The target is a DUF4160 domain-containing protein from the Terrabacteria group: MCPLLYTNTRVTINYNDHVPPHFHAEYNGNKVLVDIINSKVIKGYFPKRQLKLILAWAEIHKDELMQNWELARSHQPLYRIAPLS

The starting binder is an antibody Fv: VH: QVQLVQSGAEVKKPGSSVKVSCKASGYTFTDYDMNWVRQAPGQGLEWMGRVAPENGQTDYAEKFKKRVTITADKSTSTAYMELSSLRSEDTAVYYCARDEEDGLTMLYWGQGTLVTVSS VL: EIVLTQSPDFQSVTPKEKVTITCSANSALTWVYWYQQKPDQSPKLWVHGTSKLASGVPSRFSGSGSGTDFTLTINSLEAEDAATYYCHHIENGIETFGGGTKVEIK

Computed backbone of the complex, before any changes:
Amino acid sequence: MCPLLYTNTRVTINYNDHVPPHFHAEYNGNKVLVDIINSKVIKGYFPKRQLKLILAWAEIHKDELMQNWELARSHQPLYRIAPLS
Amino acid sequence: QVQLVQSGAEVKKPGSSVKVSCKASGYTFTDYDMNWVRQAPGQGLEWMGRVAPENGQTDYAEKFKKRVTITADKSTSTAYMELSSLRSEDTAVYYCARDEEDGLTMLYWGQGTLVTVSS
Amino acid sequence: EIVLTQSPDFQSVTPKEKVTITCSANSALTWVYWYQQKPDQSPKLWVHGTSKLASGVPSRFSGSGSGTDFTLTINSLEAEDAATYYCHHIENGIETFGGGTKVEIK
Repeated sequence: MCPLLYTNTRVTINYNDHVPPHFHAEYNGNKVLVDIINSKVIKGYFPKRQLKLILAWAEIHKDELMQNWELARSHQPLYRIAPLS
Repeated sequence: QVQLVQSGAEVKKPGSSVKVSCKASGYTFTDYDMNWVRQAPGQGLEWMGRVAPENGQTDYAEKFKKRVTITADKSTSTAYMELSSLRSEDTAVYYCARDEEDGLTMLYWGQGTLVTVSS
Repeated sequence: EIVLTQSPDFQSVTPKEKVTITCSANSALTWVYWYQQKPDQSPKLWVHGTSKLASGVPSRFSGSGSGTDFTLTINSLEAEDAATYYCHHIENGIETFGGGTKVEIK
């Protein structure tokens, strides 16, 4: 339940996912799994430009993403994270 | 309730191809990627590749990418692995294995299909 | 490409003694998974995220490590622990298993 980065980009952190801390992202039907700690792709595909944007966003908001990961482990509501401006 | 049922054992000659099937039931087939992992007798696990049934997108291990084709048929909820130019070292049990929702682990495995390559 | 090297390939251990299995990567990783496989069975997820035991895994198991070196430990071996253990990693869509470590009861 995270904000869109740009039109049509959705970021989610699942409540029951296994470690390591990661998020799911979707853009125009493309899906990618991103490691929060290392800000790098675990698997999946984004077009190159969108990949650069999601990885930069993830690095900027790493602490907020980690907070949401920990909240998800406790089944607590997640906070929205600001999109790239 | 998730089940992955694979096709039966096969005996093949060197240079031929084999196509192993994996019929999925008990879940929405297009929601999860399907992996193929093989294990030669007395040896370890070797990941061969994966298909996303939703759109047919694949990832292949470098070792196999020239000889393996992994596909999914949404209408029958069946994944396939075809390995060409078989050699004796391709003798192995071939498993299909479904990803968990998080995409990090393989939780459900088929029963395995023994493929024997002998001259 | 990631290569995972396990050691030892095989060990035969007296019941109740400690088992140590190592997994070394050719580059630094932040996590590994461990799978247990018994003869004629498919593998089972055993440890995820380096140190988190999967559901139903006895507390005598522990995982640790960082960087290039990871360890699975059984602090007091039981008969049902005789199996082959594999470390595992996924990066850039490519999955890698270690070569496996077979543990037998002496």

The site comprises a target loop spanning Tyr15 to Pro21 and nearby strands and turns, including His22, Leu33 and the stretch from Lys40 to Lys43. Numbering is sequential along each chain rather than by an antibody scheme. Binder residues are marked VH or VL, and unmarked residues are the target's. All structures and binding effects are computed, not measured, and may be mistaken. Each variant is built on and compared with the template, the best design so far.

## Variant 1

The replacements are VH Asp102→Gln, VL Gly49→Ala and VL Gly93→Pro. VH Asp102 lies against Asp17 and hydrogen-bonds to His18, VL Gly49 grazes Val19, and VL Gly93 pairs its backbone with Ile42. The variant ranks worse and is dropped. It has no reliable pose. Proline lacks an amide hydrogen and may disturb the backbone pairing, but any of the three could be responsible.

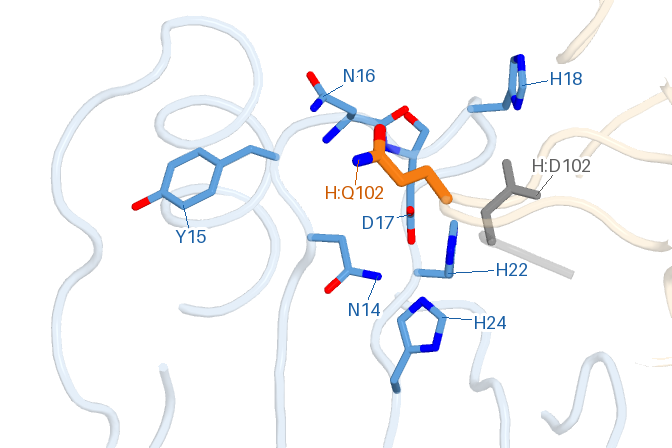
VH Asp102→Gln, overlaid on the template's pose near Asn16, Asp17 and His18, with the old side chain gray, the new one orange and target residues blue. Throughout, dashed lines are the polar contacts of just the one model drawn; only those that persist from model to model count as bonds in the text.

## Variant 2

VL Ile90→Val shortens a CDR-L3 side chain that rests on Ile42 and Lys43. The ranking is about the same, and the template stays. Valine reaches both residues, suggesting that the extra carbon is dispensable. Lys43 exchanges its salt bridge with VH Asp33 for one with VL Glu95.

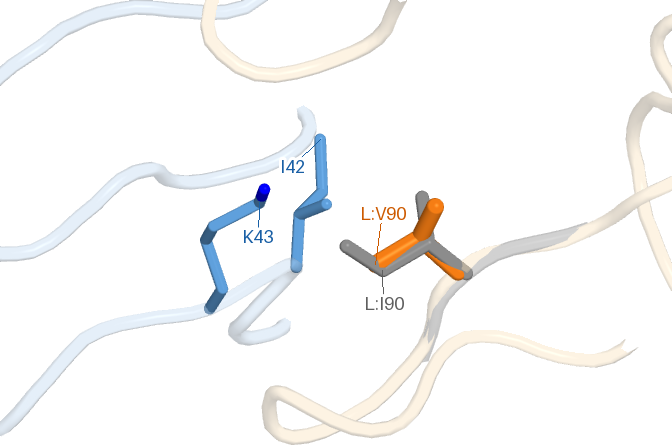
VL Ile90→Val beside Ile42 and Lys43.

## Variant 3

VH Asp33→Gln neutralizes a CDR-H1 residue that forms a salt bridge with Lys43. Predicted affinity is essentially unchanged, so the replacement is not kept. The glutamine only brushes Lys43, but VL Glu95 gains a salt bridge to that lysine and may compensate.

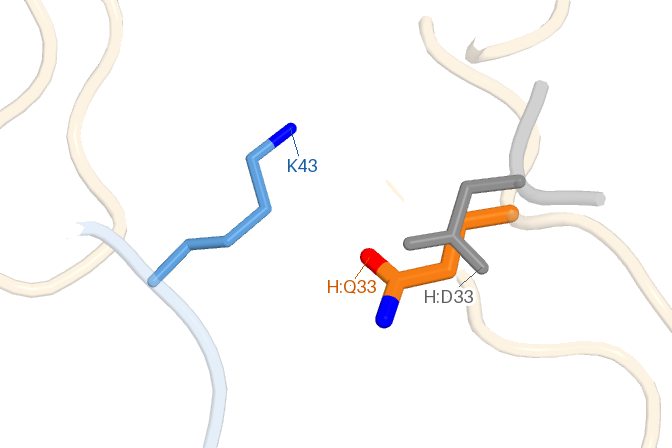
VH Asp33→Gln beside Lys43.

## Variant 4

VH Glu100→Asp and VL His48→Lys accompany a repeat of VL Ile90→Val. VH Glu100 skims His18, the framework residue VL His48 packs against it, and VL Ile90 contacts Ile42 and Lys43. This combination ranks better and becomes the template.

VL Lys48 keeps the His18 contact and adds a salt bridge to Asp17. VH Asp100 makes no lasting contact, while VH Asp102 shifts from Asp17 toward Asn16, His22 and His24. Since the valine alone was neutral, the new charge pair is a plausible cause, though it is not isolated.

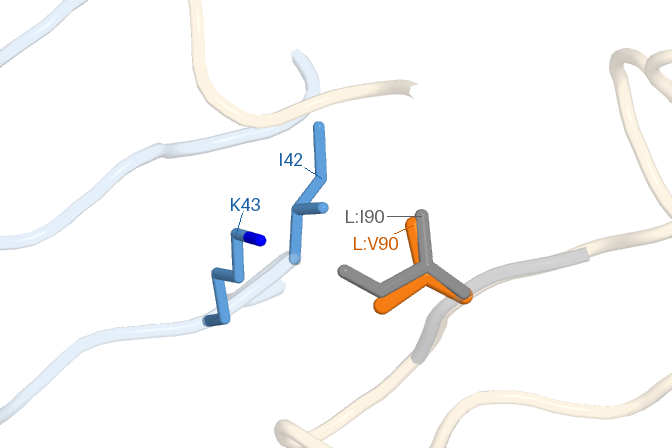
VL Ile90→Val, one of the three replacements, with Ile42 and Lys43.

## Variant 5

VH Asp102→Asn removes the charge from a CDR-H3 residue that now hydrogen-bonds to Asn14, Asn16 and His24 and packs against His22. The replacement is expected to enhance affinity and is carried forward.

Asparagine retains only the His22 packing, while VL Tyr33 gains a hydrogen bond to His18. A neutral amide may be cheaper to bury than a carboxylate, especially near the acidic Asp17. The glutamine in variant 1 was also neutral, but its companion replacements obscure the comparison.

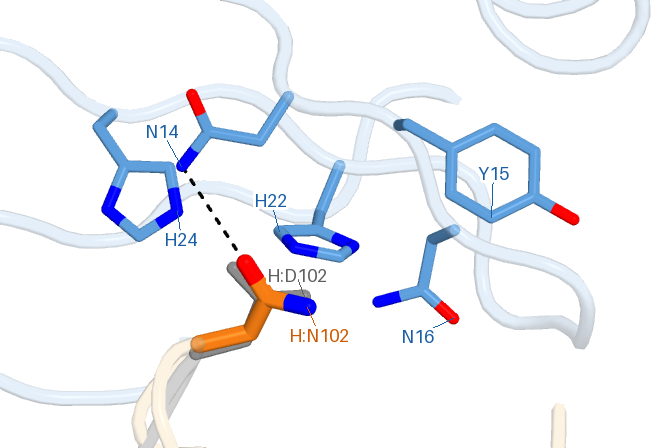
VH Asp102→Asn among Asn14, Asn16, His22 and His24.

## Variant 6

VL Tyr33→Ala is paired with VL Asn92→Val. The tyrosine packs against and hydrogen-bonds to His18, and the asparagine's backbone pairs with Val41 and Ile42. The result ranks far worse and is discarded. No dependable pose emerges. Losing the aromatic ring could leave a gap, and a β-branched valine could distort CDR-L3, but the effects cannot be separated.

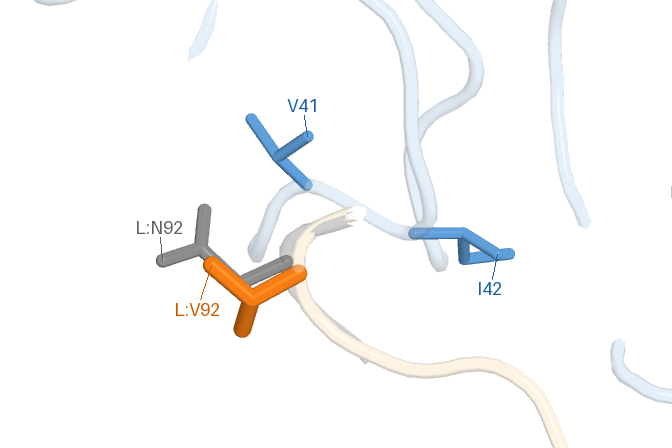
VL Asn92→Val beside Val41 and Ile42.

## Variant 7

VH Met106→Pro alters a CDR-H3 position with no persistent target contact. It ranks better and joins the template. Proline also makes no contact, but Lys43 regains VH Asp33 as a partner while losing VL Glu95 and VL Val90. The contacts do not explain the gain, although proline may stiffen the loop in a useful shape.

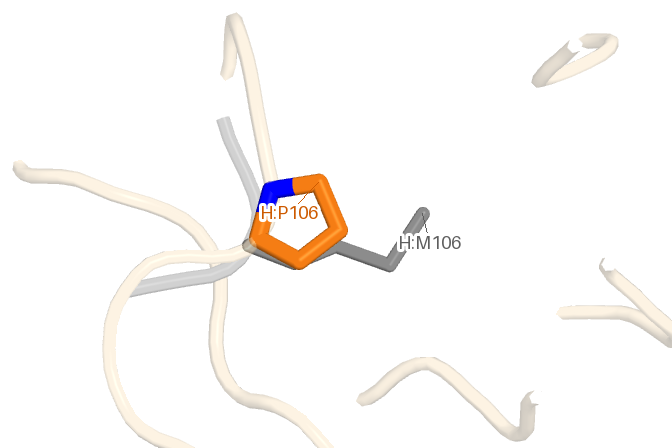
VH Met106→Pro, with no target residue near enough to draw.

## Variant 8

VH Ala52→Pro changes a CDR-H2 residue that makes no regular target contact, and VL Glu95→Asp shortens one that only grazes Lys43. Together they are expected to enhance affinity, and both are kept. Neither new residue holds a contact, but VH Gln57 gains a hydrogen bond to Asn30 and VH Leu104 leaves Leu33. The benefit is probably indirect, perhaps through loop shape, and cannot be assigned to either replacement.

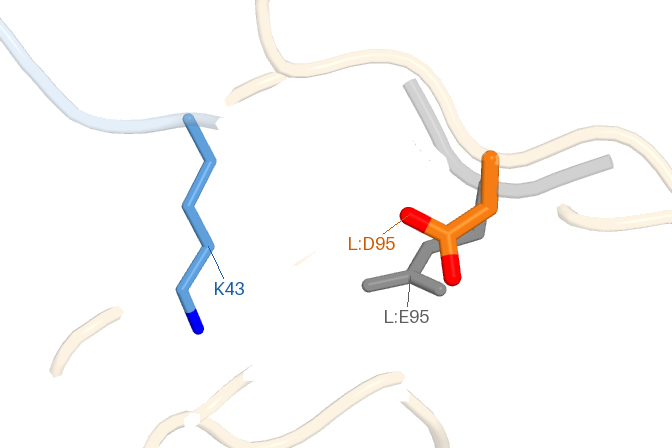
VL Glu95→Asp near Lys43.

## Variant 9

This variant combines VH Asn102→Val, VH Leu104→Asn and VL Asn92→Ser. The old residues respectively rest on His22, pack against Pro20 and Ile42, and pair with the backbone of Val41 and Ile42. It ranks far worse, leaving the template in place. The pose is unresolved. A polar amide seems poorly suited to the nonpolar patch that leucine covered, though the other replacements may contribute.

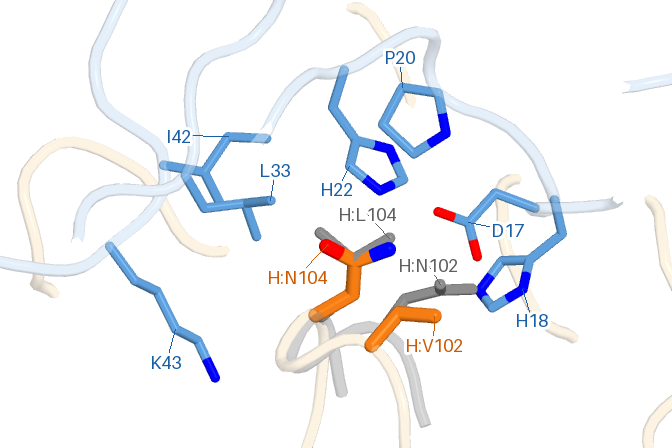
VH Asn102→Val and VH Leu104→Asn with Pro20, His22, Leu33 and Ile42.

## Variant 10

VL Lys48→His restores the starting residue in place of the lysine that engages Asp17 and His18. VL Asn92→Ala trims the residue paired with Val41 and Ile42. A large reduction in affinity is expected, and neither is kept.

Histidine loses the salt bridge and scarcely reaches His18, and the hydrogen bond from VL Tyr33 to His18 disappears. Alanine preserves the backbone pairing. This points toward the lysine, although the asparagine side chain may help shape its own loop.

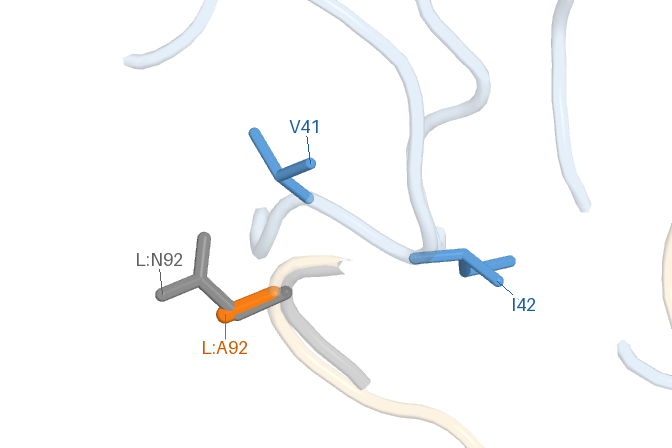
VL Asn92→Ala beside Val41 and Ile42.

## Variant 11

The replacements are VL Thr30→Gln, VL Gly49→Leu and VL Lys52→His. The threonine packs against Pro20 and Ile37 and hydrogen-bonds to Asp35 and Asn38. The glycine lightly touches His18 and Val19, and the lysine lies against His18. The variant ranks far worse and is set aside. It yields no trustworthy pose. Larger side chains at VL 30 and VL 49 may crowd the target, but no single cause is established.

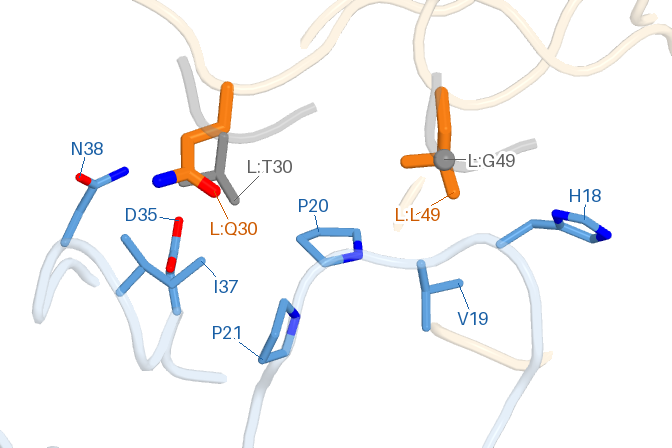
VL Thr30→Gln and VL Gly49→Leu with His18, Val19, Pro20, Asp35, Ile37 and Asn38.

## Variant 12

VL Val90→Gln puts a polar side chain where valine packs against Ile42. It is expected to reduce affinity sharply and is not adopted. Glutamine touches both Ile42 and Lys43, and VH Gln57 loses its bond to Asn30. Since isoleucine and valine perform alike, this position probably needs a nonpolar, perhaps β-branched, side chain.

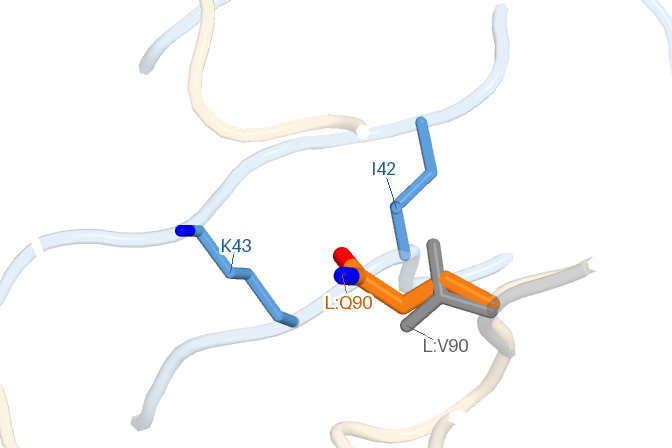
VL Val90→Gln against Ile42 and Lys43.

## Variant 13

VH Gln57→Asn shortens a CDR-H2 residue that hydrogen-bonds to Asn30 and rests on Tyr45. The ranking hardly moves, and the template is retained. Asparagine loses both contacts, so they appear to contribute little and are unlikely to explain variants 8 and 12.

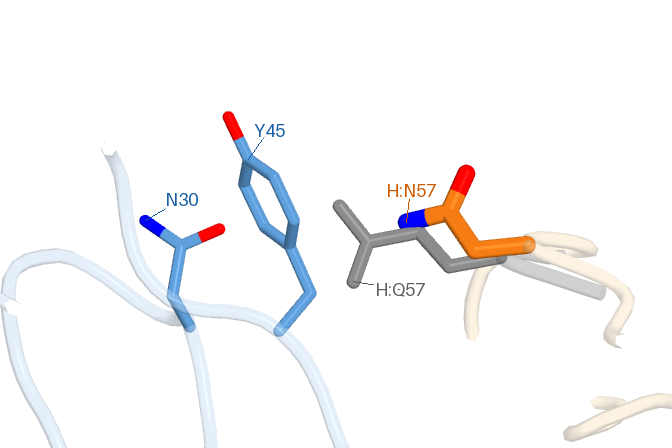
VH Gln57→Asn near Asn30 and Tyr45.

## Variant 14

VL Tyr33→Phe removes the hydroxyl from a CDR-L1 residue that packs against and hydrogen-bonds to His18. This ranks worse, so tyrosine stays. Phenylalanine holds no stable contact, and VL Thr30 slips off Pro20. The hydroxyl probably anchors the ring against the target loop, consistent with the decline in variant 6.

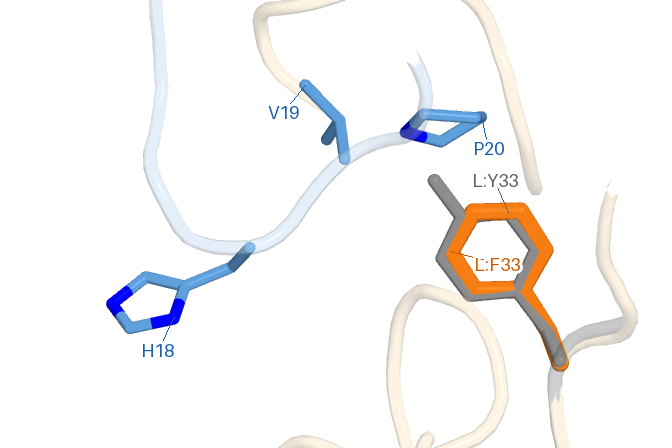
VL Tyr33→Phe beside His18, Val19 and Pro20.

## Variant 15

VH Gly103→Leu adds a side chain to a CDR-H3 residue whose backbone hydrogen-bonds to Lys43. Little change in affinity is expected, and the template keeps glycine. Leucine preserves the bond and adds packing against Leu33. There appears to be room here, but filling it brings no net benefit.

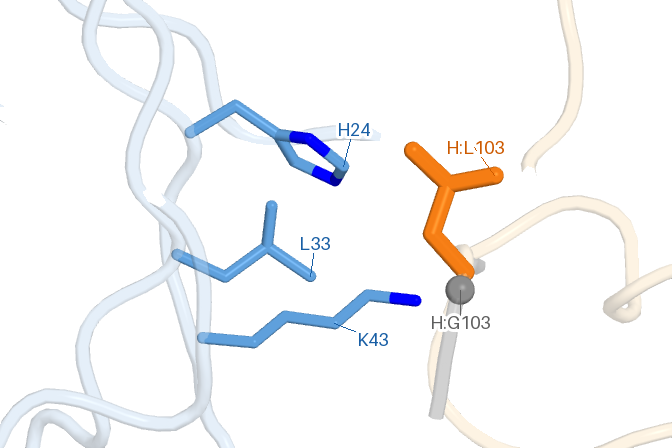
VH Gly103→Leu with His24, Leu33 and Lys43.

## Variant 16

VH Asp99→Gly removes a CDR-H3 carboxylate that forms a salt bridge with Lys43. The variant ranks far worse and is not kept. Glycine makes no lasting contact, and VH Gln57 and VL Thr30 also lose some of theirs. Unlike VH Asp33, this acid seems to have no substitute, though added loop flexibility may also matter.

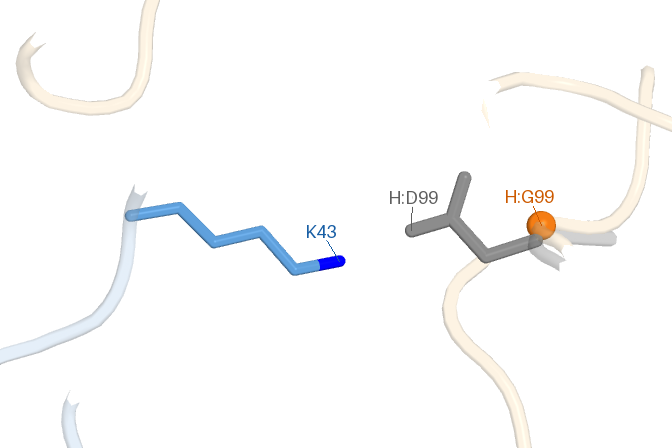
VH Asp99→Gly near Lys43.

## Final design

Variant 8 is the best overall and ranks far better than the start, with moderate confidence in its predicted interface. It carries VH Ala52→Pro, VH Glu100→Asp, VH Asp102→Asn, VH Met106→Pro, VL His48→Lys, VL Ile90→Val and VL Glu95→Asp.

Its sequence is: VH: QVQLVQSGAEVKKPGSSVKVSCKASGYTFTDYDMNWVRQAPGQGLEWMGRVPPENGQTDYAEKFKKRVTITADKSTSTAYMELSSLRSEDTAVYYCARDDENGLTPLYWGQGTLVTVSS VL: EIVLTQSPDFQSVTPKEKVTITCSANSALTWVYWYQQKPDQSPKLWVKGTSKLASGVPSRFSGSGSGTDFTLTINSLEAEDAATYYCHHVENGIDTFGGGTKVEIK

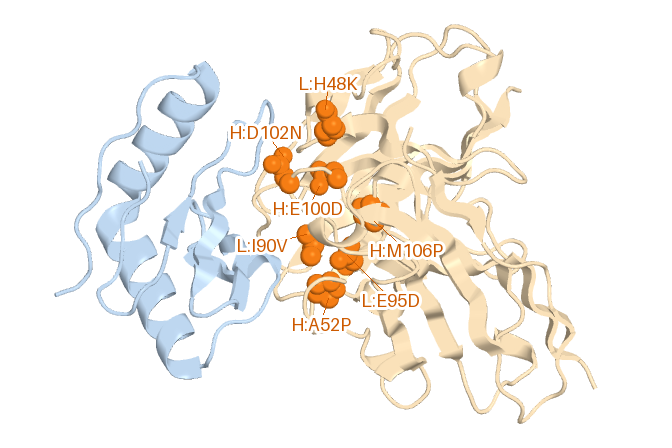
The final complex, with the target pale blue, the binder pale orange and side chains that differ from the start as orange spheres.

## What the target favors

The predictions favor an acid at VH 99 facing Lys43, valine or isoleucine at VL 90 against Ile42, and tyrosine at VL 33 bonding to His18. They prefer asparagine to aspartate at VH 102, and proline to methionine at VH 106.

Evidence from combined replacements is less direct. It favors lysine at VL 48 opposite Asp17, leucine at VH 104 over Pro20 and Ile42, and small residues at VL 30 and VL 49. It also supports keeping VL Asn92 and VL Gly93, whose backbones pair with the target strand at Val41 and Ile42. VH 33, VH 57 and VH 103 tolerate the replacements tried.

The predictions argue most clearly against removing the VH 99 carboxylate, placing a polar side chain at VL 90, or losing the VL 33 hydroxyl.